Researcher: The target is an archaeal HTH marR-type domain-containing protein, with this sequence: MGESLQEFFVNVKSAKILVNLSNPSTDNYASEISSNVGCTYSHTVRILHKFDDRGLVETNKEGRKKMIELTEDGRDIAQDLGDLIHSLQQAEN

The starting minibinder is: MSEESAERVLRSLAKFVRRARRRARRRGEGSEKGSKILSFVLEIAESVAKRIASKSGGASSLIREVERLIREAA

Predicted starting complex, target first:
Amino acid sequence: MGESLQEFFVNVKSAKILVNLSNPSTDNYASEISSNVGCTYSHTVRILHKFDDRGLVETNKEGRKKMIELTEDGRDIAQDLGDLIHSLQQAEN
Amino acid sequence: MSEESAERVLRSLAKFVRRARRRARRRGEGSEKGSKILSFVLEIAESVAKRIASKSGGASSLIREVERLIREAA
């Protein structure tokens, strides 16, 4: 009875996390990502694990923090997903 | 959500899927990395299409076209 795939990907925050990682001026730690998109830390980590499983991100441990970086494929998808999100925002306006 | 807005999102969704399929094909048949990435895109596309279908009251030809595109890419 966990989160369904539909809820995971229809959730704007999941899409925002991926797009946020493509911004070179943002911090790439899970705690900063969760703060930027307004999501709980545990929910953010769960989403990032899904991205990692799909080859969209890599996680690197830096001391006690996890650094998150987009792969080349992750960057491609984040750009396409940004276009889709923009279309959704236009649909609401 | 208006019908015009739903159609715009569905067209963007179709483009999203077509681009992902093109990228997977360039990596070659049998590429596990390409397959995982395409699967991720198809999961997003299906959930978005399903949500639009429930909000628009169901069947339009564009929703069916997007669902066919997802099935053929899988």

Modeller: All structures and outcomes here are computed predictions, untested by experiment.

Researcher: The first candidate has tryptophan's smaller aromatic relative, tyrosine, in place of binder Arg8, which grazes target Ser87. Does that raise, lower or preserve binding?

Modeller: It is predicted to preserve it. Tyr8 rests on target Ser87 and hydrogen-bonds to Gln90, but these contacts apparently add little. The starting sequence remains the working design.

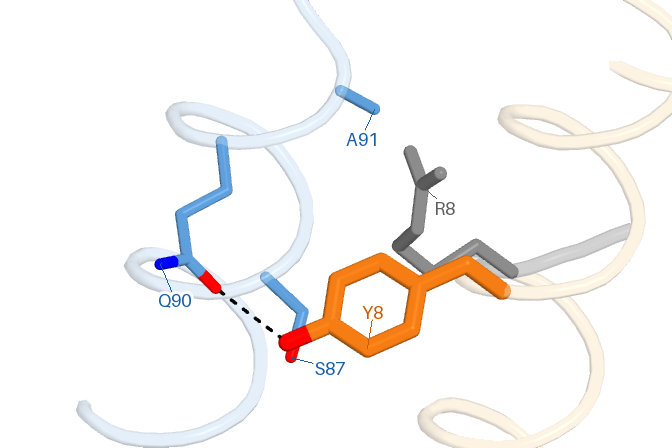
Tyrosine (orange) in place of binder Arg8 (gray), with target Ser87, Gln90 and Ala91 (blue). Only one of the repeated predictions is pictured each time, with dashes for its possible hydrogen bonds; the discussion ignores those that don't recur across predictions.

Researcher: Take histidine in place of Lys33, which skims target Asp73, and serine in place of Val41, which sits against target Ile77. Is binding preserved, improved or reduced?

Modeller: Preserved, as modelled. His33 meets target Gly55 and hydrogen-bonds to Asp73, while Ser41 hardly reaches Ile77. A polar gain may offset lost hydrophobic contact. Neither mutation is kept.

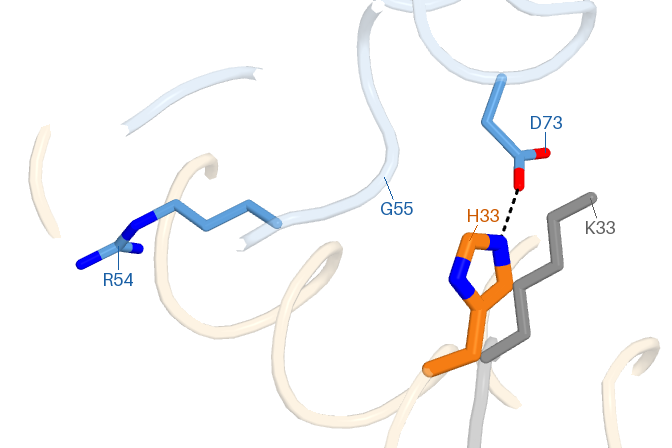
Histidine in place of Lys33, with target Arg54, Gly55 and Asp73.

Researcher: Now glutamate in place of Ser5, arginine in place of Phe40 and threonine in place of Glu43. On the target, Ser5 hydrogen-bonds to Ala91's backbone, Phe40 nestles among Phe51, Arg54, Leu56 and Ile77, and Glu43 salt-bridges Arg54. Any binding penalty?

Modeller: Yes, a large predicted penalty, and no reliable bound arrangement emerges. Placing a positive charge beside target Arg54 while removing its acidic partner could be responsible, but there are no contacts to check that against.

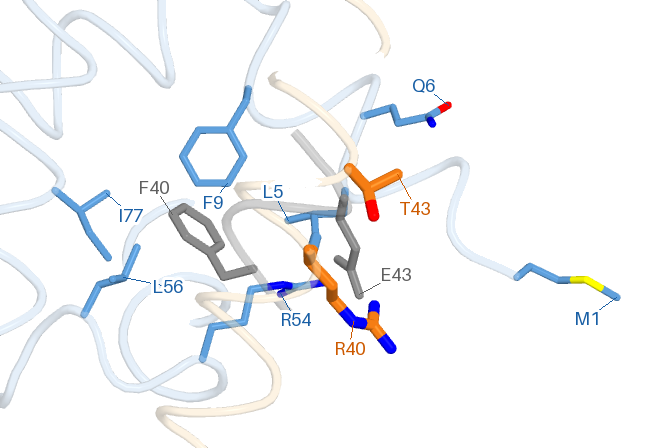
Arginine and threonine in place of Phe40 and Glu43, with target residues including Arg54, Leu56 and Ile77.

Researcher: Suppose we put glutamate in place of that same Phe40, with tyrosine in place of Ser47 and phenylalanine in place of Val48, both lacking lasting target contacts. Would that beat the working design?

Modeller: Probably not; they are predicted to be even, so nothing changes. Glu40 salt-bridges target Lys50 and Arg54 and still touches Phe51 and Leu56. Tyr47 reaches target Phe8 and Val12, and Phe48 reaches Leu84 and Leu88. These additions may compensate for the missing ring.

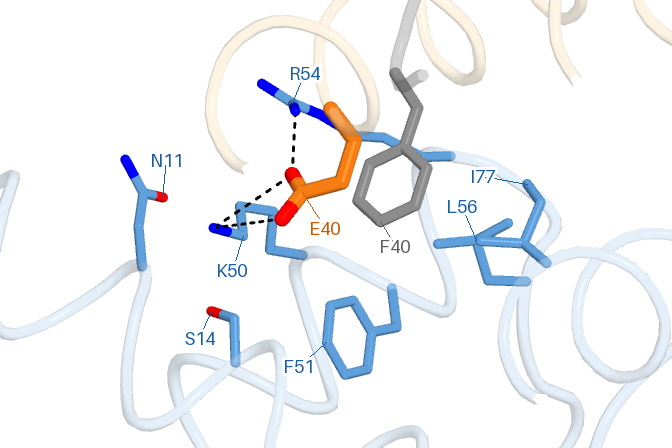
Glutamate in place of Phe40, with target Lys50, Phe51, Arg54 and Leu56.

Researcher: How would you rate glutamate in place of Ser39, which only brushes target Arg54?

Modeller: Beneficial, by prediction, and it enters the working design. Glu39 has no persistent partner, so direct contact doesn't explain the gain, though its charge may suit nearby Arg54. Binder Ser12 trades its hydrogen bond to target Ser87 for contact with Leu84, binder Glu43's backbone bonds to target Asn11, and binder Arg51 meets target Leu5.

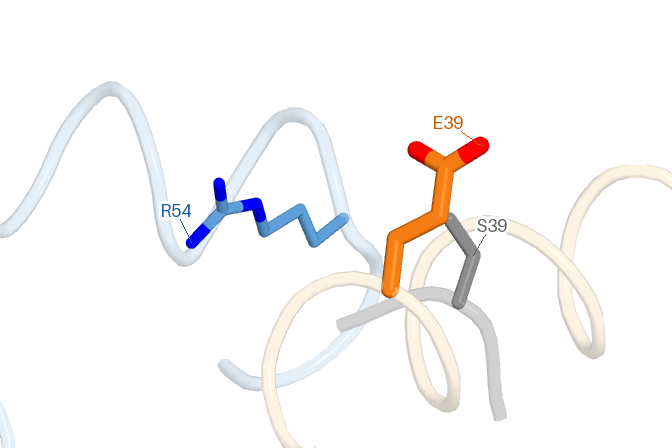
Glutamate in place of Ser39, with target Arg54.

Researcher: Next is proline in place of Ser5, which touches target Ala91, and leucine in place of Phe40, now against target Leu18, Phe51, Arg54, Leu56 and Ile77. Does binding rise, fall or hold?

Modeller: It is expected to fall. Pro5 still touches Ala91, but Leu40 retains only Phe51 and Arg54. Leucine may underfill that hydrophobic patch, and proline may disturb the first helix.

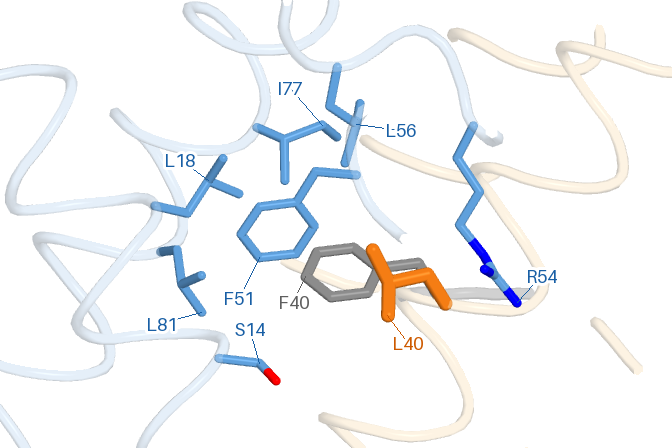
Leucine in place of Phe40, with target Leu18, Phe51, Arg54, Leu56 and Ile77.

Researcher: Consider isoleucine in place of Val9, and arginine in place of both Lys33 and Lys55. Val9 lies on target Ser87 and Leu88, Lys33 now salt-bridges target Asp73, and Lys55 has no regular partner. Is binding preserved, improved or reduced?

Modeller: Reduced, in the prediction. Ile9 adds target Ala91, Arg33 keeps Asp73 and adds hydrogen bonds to target Thr71 and Gly55's backbone, and Arg55 grazes target Leu5. Losses elsewhere may outweigh this: binder Met1, Phe40 and Glu43 release target Ala91, Leu18 and Asn11, respectively.

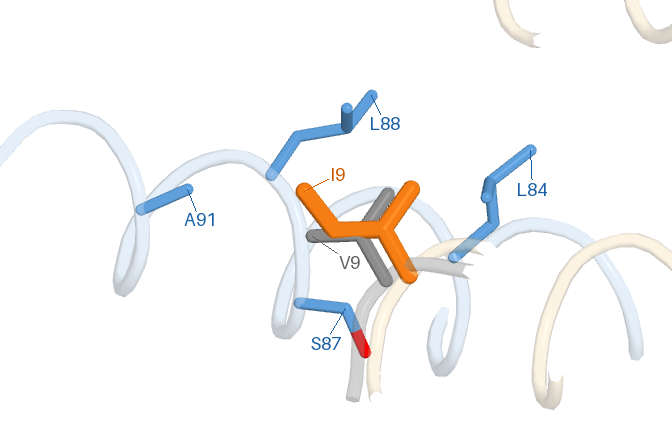
Isoleucine in place of Val9, with target Ser87, Leu88 and Ala91.

Researcher: Any penalty from serine in place of Arg27, which salt-bridges target Asp73, plus isoleucine in place of Phe40 on its hydrophobic patch?

Modeller: Yes, a heavy computed penalty. Ser27 loses the salt bridge, and Ile40 holds target Phe51, Arg54 and Leu56 but misses Leu18 and Ile77. Both replacements may be too short, though their effects can't be separated.

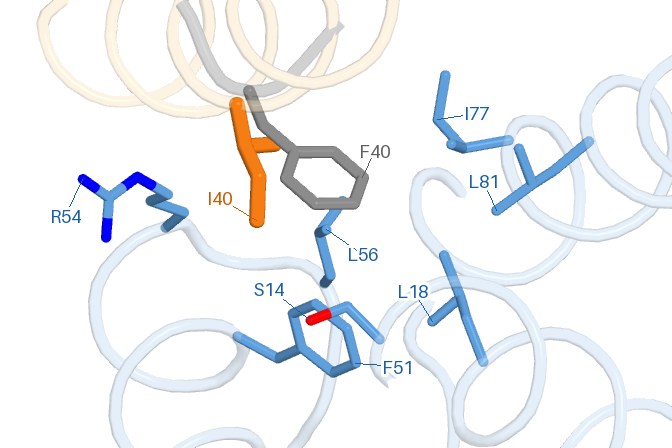
Isoleucine in place of Phe40, with target Leu18, Phe51, Arg54, Leu56 and Ile77.

Researcher: Would a candidate with isoleucine in place of Arg8 and alanine in place of Lys50 beat the working design? The originals lightly touch target Ser87 and Ser4, respectively.

Modeller: Probably not; it is predicted to fall short. Neither replacement engages the target, and binder Ser12, Phe16 and Glu43 lose target Leu84, Ile77 and Asn11, respectively. The cost seems indirect.

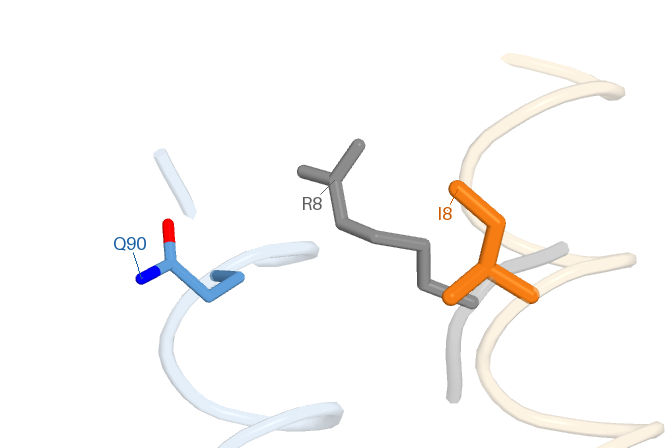
Isoleucine in place of Arg8, with target Gln90.

Researcher: Rate arginine in place of Lys15, glutamate in place of Lys33 and lysine in place of Arg51. On the target, Lys15 skims Asp83, Lys33 pairs with Asp73, and Arg51 lies across Leu5 and Phe8.

Modeller: Most likely very harmful, as modelled. Arg15 finds no stable partner, Glu33 gives up the salt bridge and merely grazes target Arg54, and Lys51 keeps only Phe8. Lost charge pairing and thinner packing may both contribute.

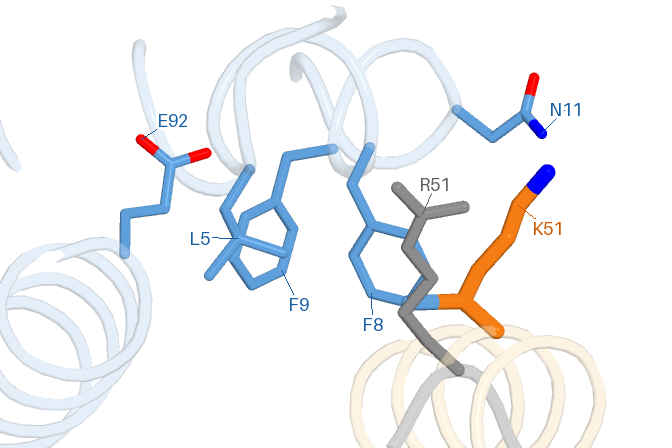
Lysine in place of Arg51, with target Leu5, Phe8 and Glu92.

Researcher: Now phenylalanine in place of Met1, histidine in place of Arg23 and tryptophan in place of Lys36. On the target, binder Met1 touches Ala91, Arg23 salt-bridges Asp76 and Asp80, and Lys36 pairs with Asp53 and leans on Arg54. Does this raise, lower or preserve binding?

Modeller: It lowers predicted binding, and the binder shifts. Phe1 touches target Ala91 and Glu92, His23 moves to target Arg54, Leu56, Asp73 and Ile77, and Trp36 covers target Lys50, Phe51 and Arg54. That packing probably cannot repay the salt bridges lost at binder positions 23, 27, 33 and 36.

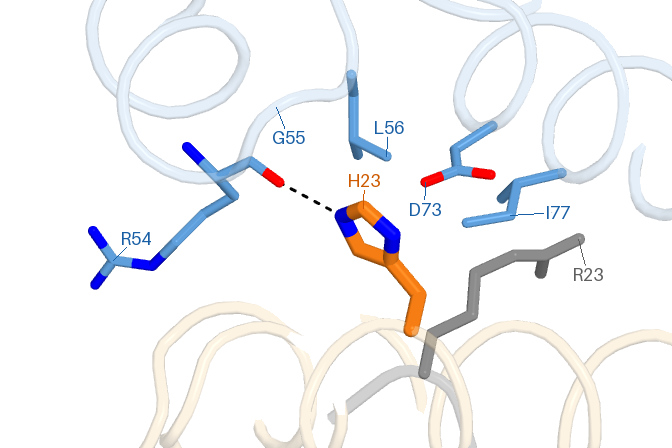
Histidine in place of Arg23, with the old binder overlaid on the new pose beside target Arg54, Leu56, Asp73 and Ile77.

Researcher: Take threonine in place of Met1, leucine in place of Arg8 and phenylalanine in place of Val41. The originals touch target Ala91, Ser87 (faintly) and Ile77, respectively. Is binding preserved, improved or reduced?

Modeller: Greatly reduced, by prediction. Thr1 loses Ala91, Leu8 only skims target Gln90, and Phe41 still meets just Ile77. Binder Phe16 loses Ile77 and Lys33 loses target Asp73, so the new ring may crowd its neighbours.

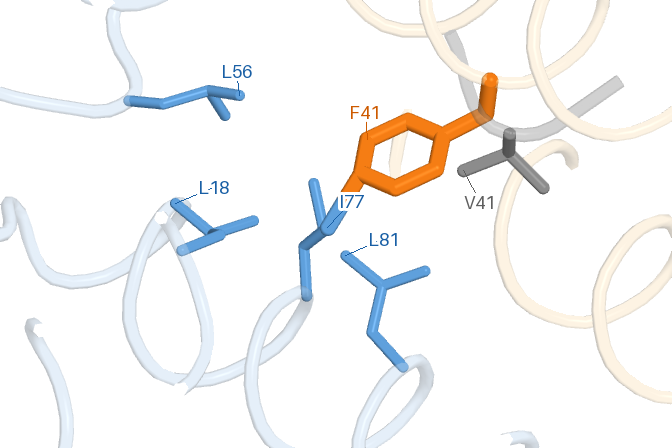
Phenylalanine in place of Val41, with target Leu18, Leu56, Ile77 and Leu81.

Researcher: Next is leucine in place of Arg23, glutamate in place of Phe40 and threonine in place of Ile44. Arg23 holds target Asp76 and Asp80, Phe40 fills its patch, and Ile44 touches target Asn11 and Leu81. Any penalty?

Modeller: Yes, a severe one is predicted, with the binder repositioned. Leu23 touches target Asp73, Glu40 pairs with target Lys50 and Arg54 but leaves the hydrophobic residues, and Thr44 meets target Phe9. Glu40 is tolerated in the earlier candidate with added aromatics; here it comes with further losses, which may explain the difference.

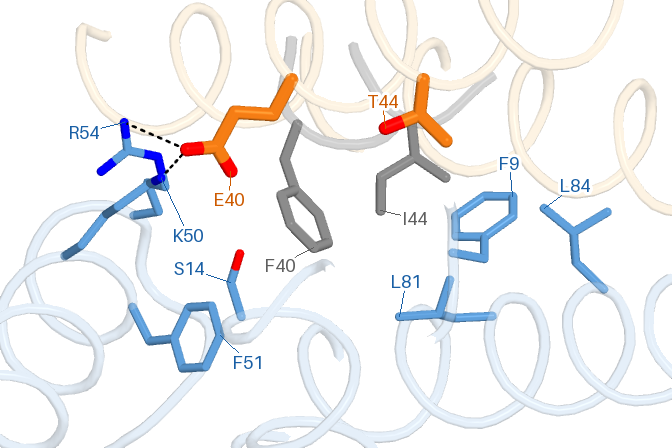
Glutamate and threonine in place of Phe40 and Ile44, with target Phe9, Lys50, Arg54 and Leu81.

Researcher: Would leucine in place of Val9, on target Ser87 and Leu88, with phenylalanine in place of Val41, on target Ile77, beat the working design?

Modeller: Probably not; it is expected to fall far short. Both keep their partners, but binder Ser5, Ser12 and Phe16 lose target Ala91, Leu84 and Ile77, respectively. Crowding by Phe41 again looks plausible, though neither candidate isolates it.

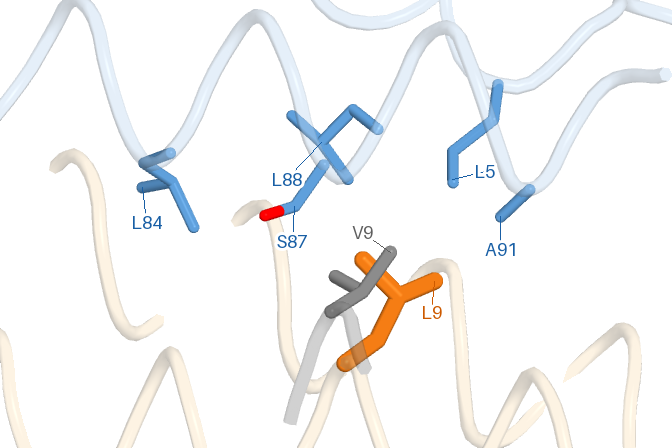
Leucine in place of Val9, with target Leu84, Ser87, Leu88 and Ala91.

Researcher: Rate leucine in place of Phe16, which covers target Ile77, Asp80, Leu81 and Leu84, together with valine in place of Ile44, which touches target Asn11 and Leu81.

Modeller: Beneficial, according to the prediction, and both join the working design. Leu16 keeps Asp80 and Leu81, and Val44 keeps Asn11. Binder Phe40 releases target Leu18 and Ile77, but Ser12 and Arg23 gain hydrogen bonds to the target backbone at Leu84 and Asp76. Smaller hydrophobic side chains may let the first helix settle closer.

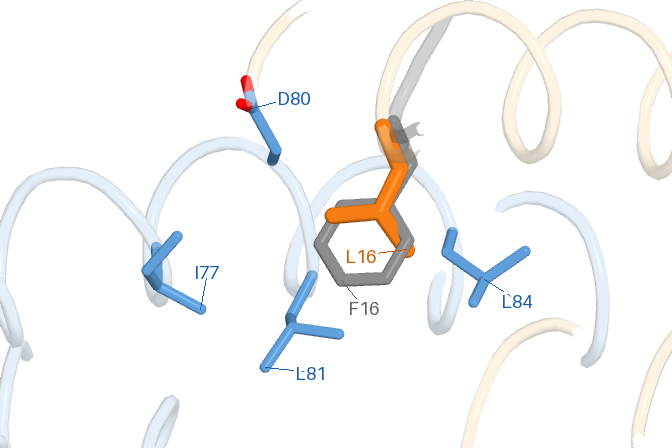
Leucine in place of Phe16, with target Ile77, Asp80, Leu81 and Leu84.

Researcher: Consider glutamine in place of Arg8, glutamate in place of Lys33 and glycine in place of Lys36. Arg8 brushes target Ser87, Lys33 now rests on target Gly55, and Lys36 meets target Arg54 through packing and its own backbone hydrogen bond. Does binding rise, fall or hold?

Modeller: Predicted binding holds, and none is kept. Gln8 still brushes Ser87, while Glu33 and Gly36 scarcely reach Arg54. The thinner contacts don't explain the tie, though Glu33 displaces no salt bridge this time.

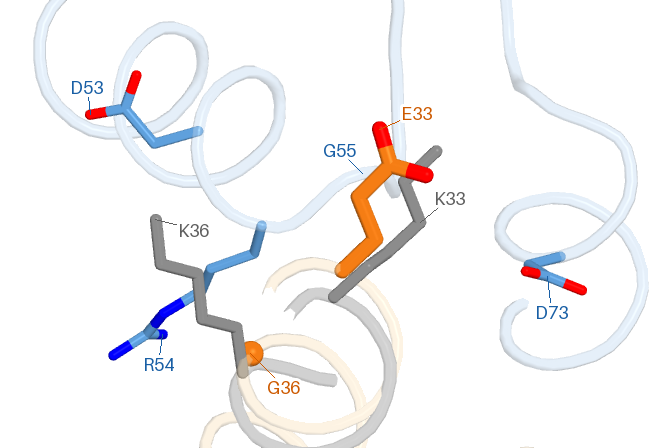
Glycine and glutamate in place of Lys36 and Lys33, with target Asp53, Arg54, Gly55 and Asp73.

Researcher: Take asparagine in place of Ser12, arginine in place of Lys33 and tyrosine in place of Arg51. On the target, Ser12 touches Leu84 and bonds to its backbone, Lys33 meets Gly55, and Arg51 spans Leu5 and Phe8. Is binding preserved, improved or reduced?

Modeller: Improved, as computed, and all are kept. Asn12 hydrogen-bonds to target Ser87 and Asp83's backbone. Arg33 bonds to target Gly55's backbone and salt-bridges Asp73. Tyr51 adds target Leu88 and a hydrogen bond to Glu92, its ring and hydroxyl plausibly suiting a hydrophobic patch with a polar rim. No single mutation can be credited, and Arg33 also appears in a losing candidate.

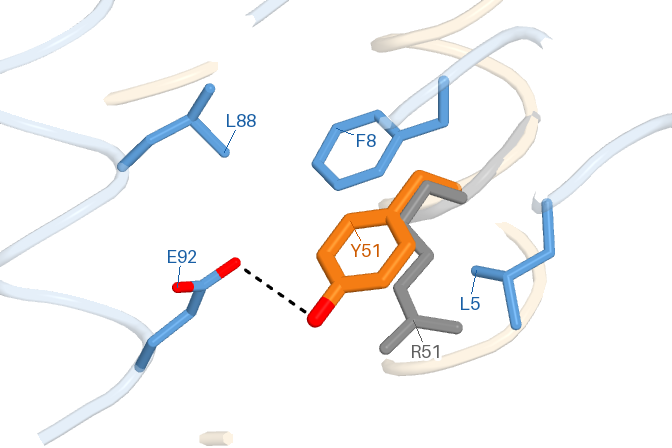
Tyrosine in place of Arg51, with target Leu5, Phe8, Leu88 and Glu92.

Researcher: Which design comes out best overall?

Modeller: The one carrying Asn12, Leu16, Arg33, Glu39, Val44 and Tyr51, predicted to bind far better than the start, with a confidently modelled interface: MSEESAERVLRNLAKLVRRARRRARRRGEGSERGSKILEFVLEVAESVAKYIASKSGGASSLIREVERLIREAA

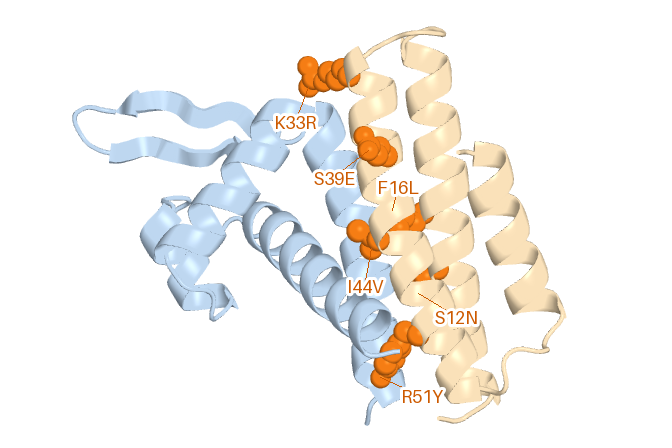
The final complex, with the target pale blue, the binder pale orange and the mutated side chains as orange spheres.

Researcher: What does this target want from a binder?

Modeller: The predictions favor positive side chains at binder positions 15, 19, 23, 27 and 33, facing target Asp83, Asp80, Asp76 and Asp73, and at 36, facing Asp53. Near target Arg54 they favor glutamates: binder Glu43 pairs with it, while Glu39, the only mutation shown to help alone, seems to act indirectly.

They also favor phenylalanine at binder position 40, against target Phe51 and Leu56, and modest aliphatic side chains at 9, 13, 16, 37 and 41, along target Ile77, Leu81, Leu84 and Leu88. The best combination adds binder Val44 by target Asn11, binder Asn12 by target Ser87, and binder Tyr51 over target Leu5 and Phe8.

They disfavor combinations that put a bulky ring at binder position 41, remove Arg23 or Arg27, or replace Phe40 without adding substantial packing elsewhere. New contacts at one position seem worth little if they cost the fit along the rest of the helices.